Mutations in a minibinder against a Hyphomicrobiales effector binding domain protein

The target is the transcription activator, effector binding domain protein from Hyphomicrobiales.

Target sequence: MQPADPFGEEVTFTAKKVLIVKGKAAWDSAFEALTESIKSLNTLLAKQKIEPAGPVLIVYTSTDDAGFTFQTEMPVNQEPKNLPKDMSIGQSPEGKLLKFVHRGSYDNMDNTYEAITNYLDEKKLEAKDSFIEEYVTDPLKTEEDKLIINVFVPLR

Starting binder sequence: SIEVLRAKIEFYINLMRSLKEELEEAEERGDDEARDYLEQLIWGLARRLFALMVKLNRAEKKEEEEKQ

Computed backbone of the complex, before any changes:
């Protein structure tokens, strides 16, 4: 069986300076909540004429049957000022992770996550209790068939 | 279909609720091995649930547009 375009590649993240907005979402409003978090960071940076220094990250930090909490993190080389209460400057995740690449529509993302689970089971790998989506393509402006989303799973 | 997606999502939410209850019990009794295993299961479900919710939202919007 041929593997997908890198699927389970071990990588090491070096922390980057990021503008962070924290959020909490119920499952039935998850996409809306995440979309709004990205828009809020873009709006702040555009207002202060600061360019993002890389793809936006969504770091999922807790989960239960009601929903999840997350941090949306935009890399920056220049710190914005006058941050709203829910925003801060911090560091992106660092350390050893497995990288999985999703190409194409959101409609196939559940298949990607199923494949990730199967990969971890087959390789007998244990993940930590979080994961990261990196939106290589701008999710607000990119046609669905051209989306590229990296999923990073921290290893125990 | 939207009906199938909703049923699948409901099943995963109910399963996650049950697993969180088991996790709380494992934490109370100090069973680290059970805690680690249950956390793995819960996060696996969360990743799939997130993707399914996005898929459902997109399917609902498409259906609404087709009613025009």

All structures and binding effects described here are computational predictions, not experimental measurements.

The first design carries Lys55Arg in the binder's second helix. Lys55 lies against target Asp107, hydrogen-bonds to its backbone and forms a salt bridge with Asp110. Computationally, the variant binds much less favorably than the reference, meaning the best design so far, here the starting binder. It cannot be placed reliably on the target. Since the charge is preserved, the larger guanidinium group may fit this site poorly.

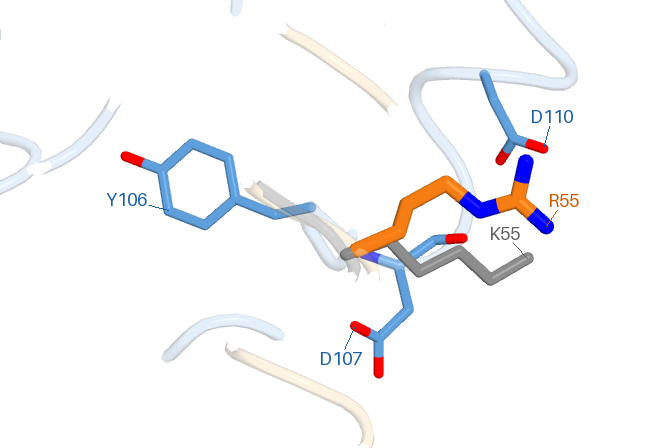
Lys55Arg overlaid on the reference pose near target Tyr106, Asp107 and Asp110, with the old side chain gray, the new one orange and target residues blue. Each close-up shows one of several predicted models, with close polar atoms joined by dashes; some don't hold up in repeat predictions, and the text doesn't count them.

Trp43Leu/Arg47Ile/Met53His alters the same helix. Trp43 covers target residues Tyr60 to Thr63 and Asp129 to Phe131, Arg47 touches Tyr113 and Phe131, and Met53 touches Trp27 and Asp28. In this variant, the predicted association is weaker than in the reference. Ile47 keeps its predecessor's partners, but Leu43 reaches only Asp129 and His53 only Trp27. Losing the broad indole surface is a plausible cause, although the mutations are not separated.

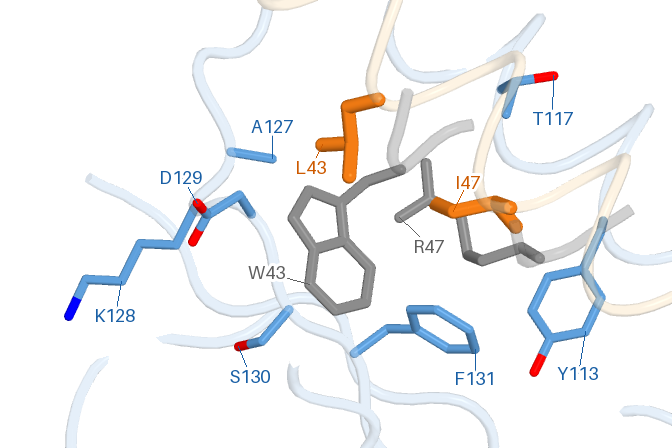
Trp43Leu and Arg47Ile with target Tyr113, Asp129 and Phe131.

In Leu49Ile/Leu52Lys/Arg58Leu, the original leucines contact target Trp27 and Asp110, respectively. Arg58 hydrogen-bonds to target Ser105, rests on Tyr106 and pairs with Asp107 and Glu144. Upon these mutations, the complex is predicted to form less readily, and its geometry is uncertain. Leucine cannot make the salt bridges of Arg58, which may contribute.

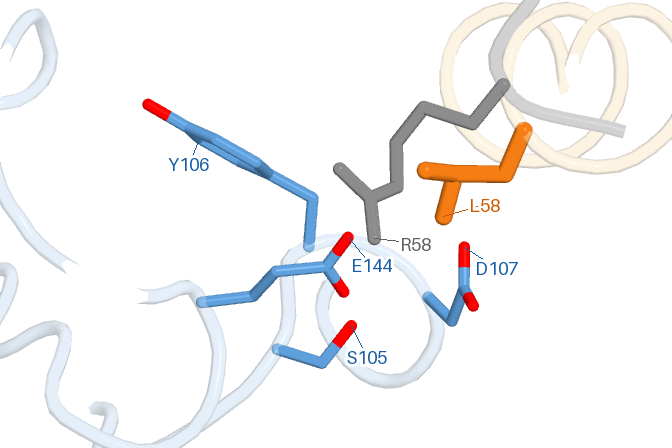
Arg58Leu overlaid on the reference pose near target Ser105, Tyr106, Asp107 and Glu144.

Lys55Ile replaces the binder lysine beside target Asp107 and Asp110. The modelled binding compares unfavorably with the reference, and no dependable pose emerges. A branched hydrocarbon probably suits this acidic patch less well than a slender, flexible amine.

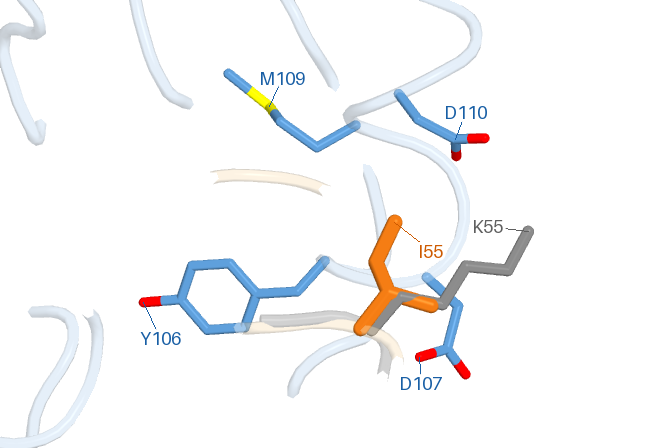
Lys55Ile overlaid on the reference pose near target Asp107, Met109 and Asp110.

Ala46Pro/Arg47Lys/Val54Ala changes residues that touch target Trp27 and Thr63 (Ala46), Tyr113 and Phe131 (Arg47), and Phe31 and Tyr106 (Val54). The predicted interaction is weaker than in the reference, with the binder's position unresolved. Proline may distort the helix and alanine offers less nonpolar surface than valine, but neither effect is isolated.

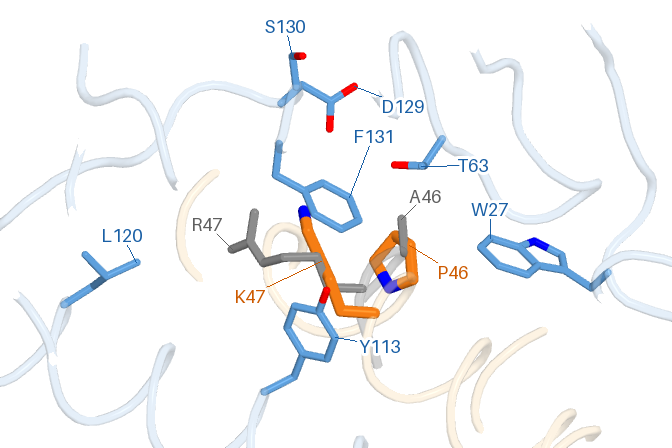
Arg47Lys and Ala46Pro with target Trp27, Thr63, Tyr113 and Phe131.

Met53Lys substitutes the methionine lying against target Trp27 and Asp28. With this mutation, the complex is expected to form less readily, and the model settles on no clear arrangement. Despite the nearby aspartate, the site may prefer an uncharged, flexible chain against the tryptophan.

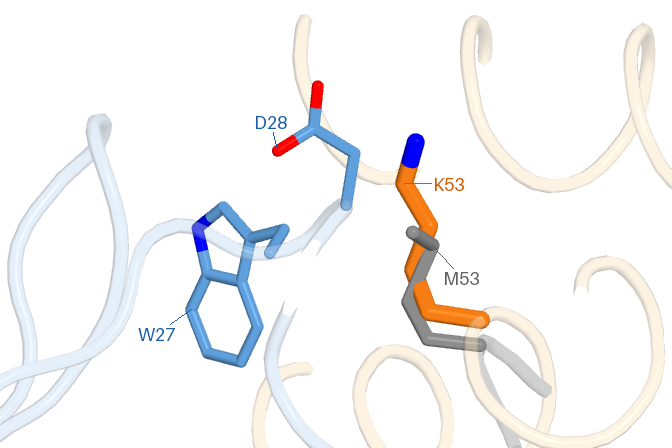
Met53Lys with target Trp27 and Asp28.

Lys55Asp reverses the charge facing target Asp107 and Asp110. Computationally, this binder compares unfavorably with the reference and lacks a well-defined pose. Repulsion between carboxylates is likely. Arginine, isoleucine and aspartate all fall short here, suggesting that both the shape and the charge of lysine matter.

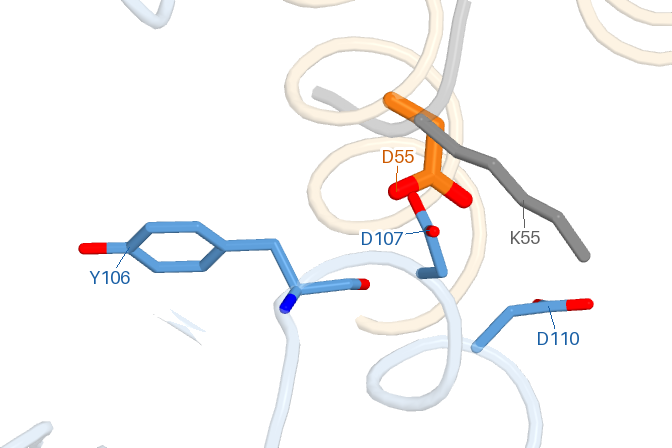
Lys55Asp with target Tyr106, Asp107 and Asp110.

Ala46Arg/Phe50Lys/Arg58Gln involves the alanine beside target Trp27 and Thr63, the phenylalanine among Ala30, Leu34, Tyr60 and Phe68, and the arginine paired with Asp107 and Glu144. Predicted binding is far weaker than in the reference, and the placement is unreliable. The design puts charges into largely nonpolar surroundings while removing one from an acidic site, and any of these changes could be costly.

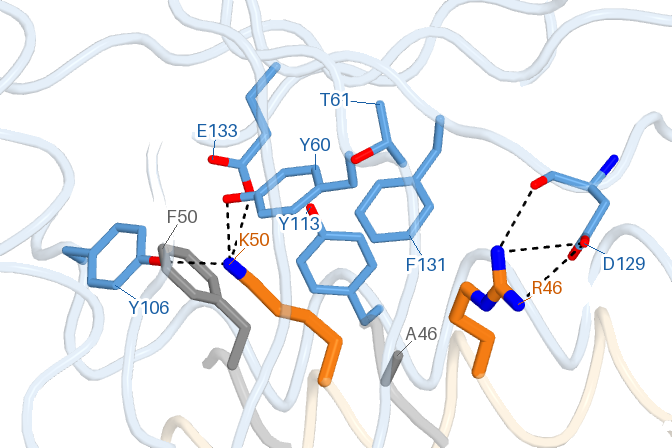
Phe50Lys and Ala46Arg with target Tyr60, Tyr106, Phe131 and Glu133.

Arg58Tyr changes only the arginine that engages target Ser105, Tyr106, Asp107 and Glu144. The complex is predicted to form less readily, again without a trustworthy pose. Like leucine and glutamine, tyrosine is neutral, so the results are consistent with a need for positive charge at this position.

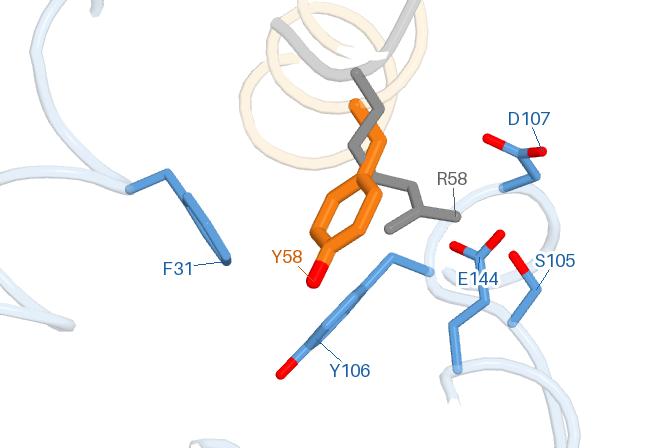
Arg58Tyr with target Ser105, Tyr106, Asp107 and Glu144.

Leu49Ile, now on its own, alters a residue resting on target Trp27. Computationally, the variant binds more favorably than the reference and takes its place. Ile49 touches the same tryptophan, while binder Phe50 loses contact with target Tyr60, Val54 with Tyr106, and Lys55 its salt bridge to Asp110. These contacts do not explain the gain. The result does suggest that the earlier design containing Leu49Ile suffered from its other mutations.

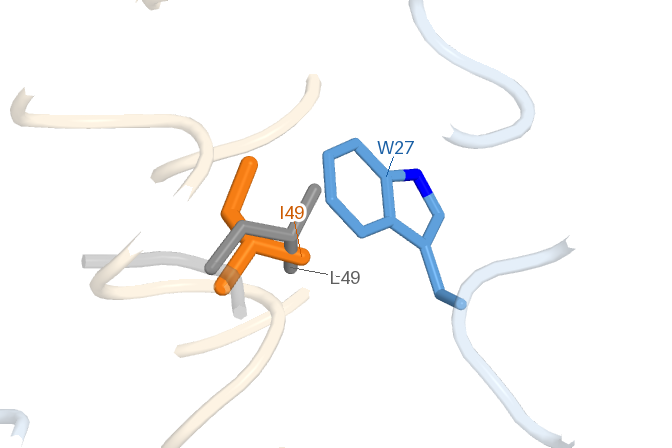
Leu49Ile with target Trp27.

Ile13Val/Arg17Tyr/Arg48His spans both interface helices. In the reference, Ile13 and Arg17 touch target Asp65, Arg17 through a salt bridge. Arg48 lies against Tyr113 and pairs with Asp110 and Glu114. The variant's modelled association is much weaker. Val13 and Tyr17 make no persistent target contact, and His48 only touches Asp110. Lost charge pairing at separate acidic sites probably contributes, though each mutation's share is unknown.

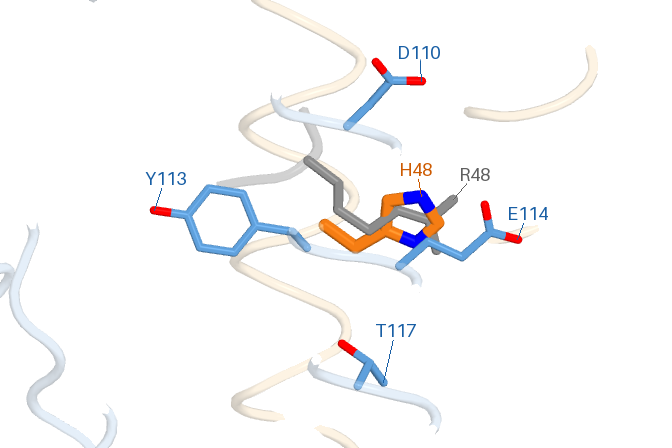
Arg48His with target Asp110, Tyr113 and Glu114.

In Lys20Phe/Ala46Phe/Ile49Arg, the original Lys20 touches target Asp64 and hydrogen-bonds to the Thr63 backbone, Ala46 meets Trp27 and Thr63, and Ile49 meets Trp27. Upon these mutations, the complex is predicted to form about as readily, and the reference is retained. Phe20 rests on Thr63 and Asp64, Arg49 stays on Trp27, and Phe46 extends to Tyr60, Phe68 and Phe131. The added aromatic packing may offset the lost hydrogen bond and the target contacts shed by binder Met16 and Arg17.

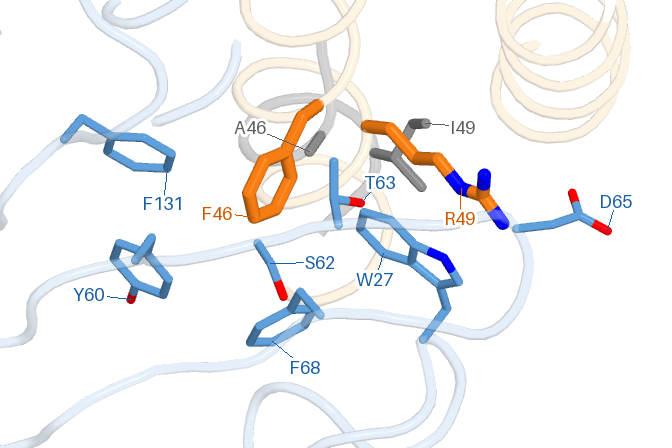
Ala46Phe and Ile49Arg with target Trp27, Tyr60, Thr63, Phe68 and Phe131.

Arg47Lys, applied singly, shortens a side chain that currently touches target Tyr60 and Tyr113 and pairs with Glu133. The computed binding compares favorably with the reference, and the mutation is carried forward alongside Leu49Ile. Lys47 preserves those interactions, hydrogen-bonds to Tyr60 and Tyr106, and reaches Phe131. Its compact amine may fit among these aromatic residues better than guanidinium does.

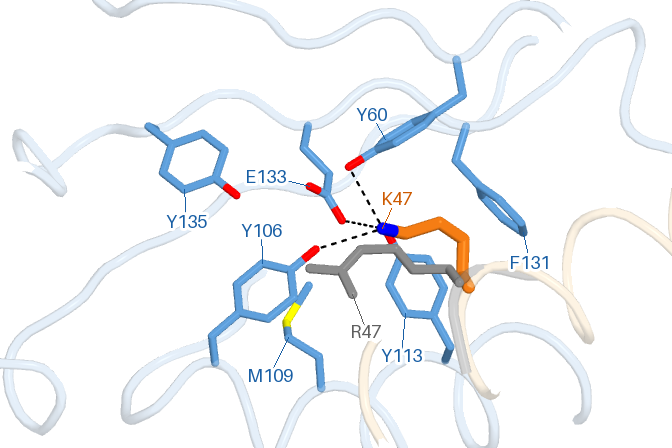
Arg47Lys with target Tyr60, Tyr106, Tyr113, Phe131 and Glu133.

Ala51Val enlarges a residue set against target Met109 and Asp110. In this variant, predicted binding is far weaker than in the reference. Val51 adds a contact with Tyr106, but binder Trp43 loses target Phe131. The branched side chain probably crowds a close approach and shifts the helix, so an extra contact need not be a benefit.

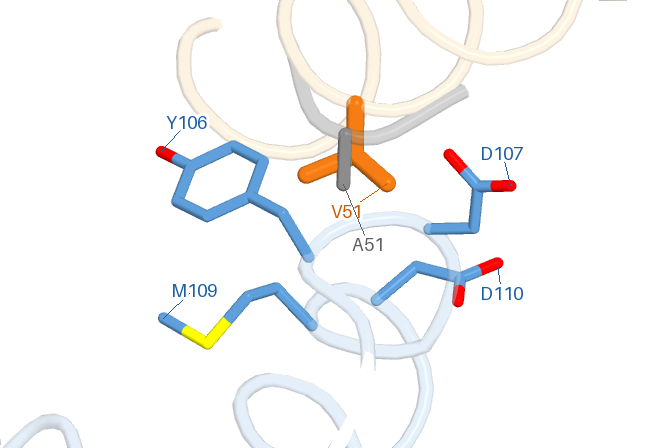
Ala51Val with target Tyr106, Met109 and Asp110.

Glu39Met/Phe50Leu/Asn57His changes positions along the second helix. Glu39 only grazes target Arg156, Phe50 touches Trp27, Ala30, Phe31, Leu34, Phe68 and Tyr106, and Asn57 hydrogen-bonds to the Asp28 backbone. The complex is predicted to form more readily, and this design becomes the reference. Met39 lies on Asp129, Leu50 on Tyr60, Phe68 and Phe131, and His57 on Phe31. Binder Lys20 trades its backbone hydrogen bond for salt bridges to target Asp64 and Asp65, while Lys47 leaves Tyr60. Removing a negative charge near Asp129 and repacking the aromatic surface may both help, but no single mutation can be credited.

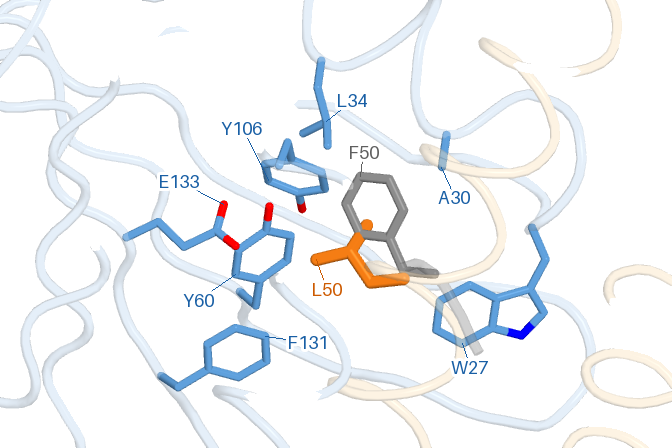
Phe50Leu with target Trp27, Leu34, Tyr60, Tyr106 and Phe131.

Ala46Gly removes the methyl group that meets target Trp27 and Thr63. Computationally, this binder compares very unfavorably with the reference. Gly46 scarcely reaches either residue, and binder Lys20 loses its salt bridge to target Asp64, although Lys47 regains Tyr60 and Glu133. Lost packing and a more flexible helix are likely causes. Because phenylalanine was tolerated here in combination, the position seems to call for a nonpolar, helix-compatible side chain, not necessarily a small one.

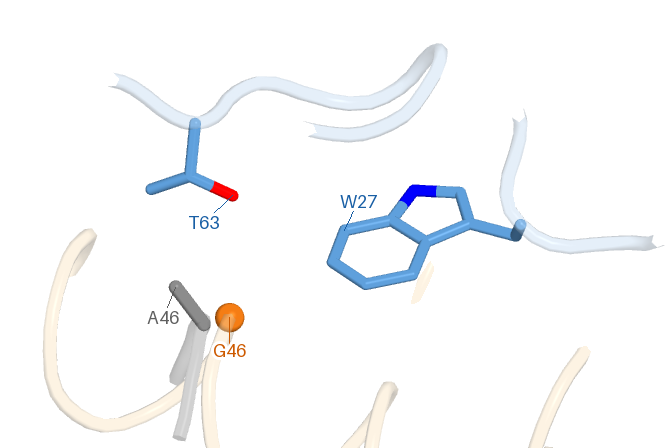
Ala46Gly with target Trp27 and Thr63.

The best design overall carries Glu39Met/Arg47Lys/Leu49Ile/Phe50Leu/Asn57His. It is predicted to bind far better than the starting binder, and its interface is modelled with confidence.

Final binder sequence: SIEVLRAKIEFYINLMRSLKEELEEAEERGDDEARDYLMQLIWGLAKRILALMVKLHRAEKKEEEEKQ

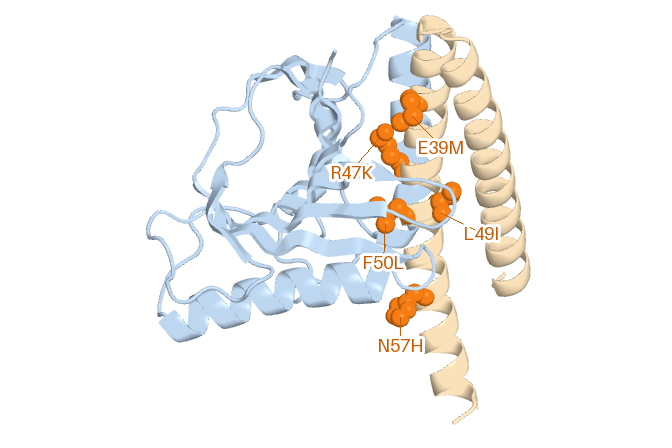
The final complex, with the target pale blue, the binder pale orange and side chains that differ from the start shown as orange spheres.

For this target, the predictions favor a helix with a largely nonpolar face flanked by positive charges. Binder Trp43 spreads across the target strands bearing Tyr60 and Phe131. Ala46, Ile49 and Met53 cover target Trp27, Leu50 sits among Tyr60, Phe68 and Phe131, and Val54 and His57 meet Phe31. Binder position 51 favors a small alanine, and position 47 favors lysine over arginine beside target Tyr113 and Phe131.

Around this face, the predictions favor binder Arg17 and Lys20 near target Asp64 and Asp65, Arg48 near Asp110, Lys55 at Asp107, and Arg58 between Asp107 and Glu144. The preferences at binder positions 17, 20, 43, 48, 50, 54 and 57, and for a neutral residue at 39, are less certain because they rest on combined mutations. Changes to avoid in the binder are glycine and probably proline at 46, valine at 51, lysine at 53, loss of the charge at 58, and replacement of Lys55, even by arginine.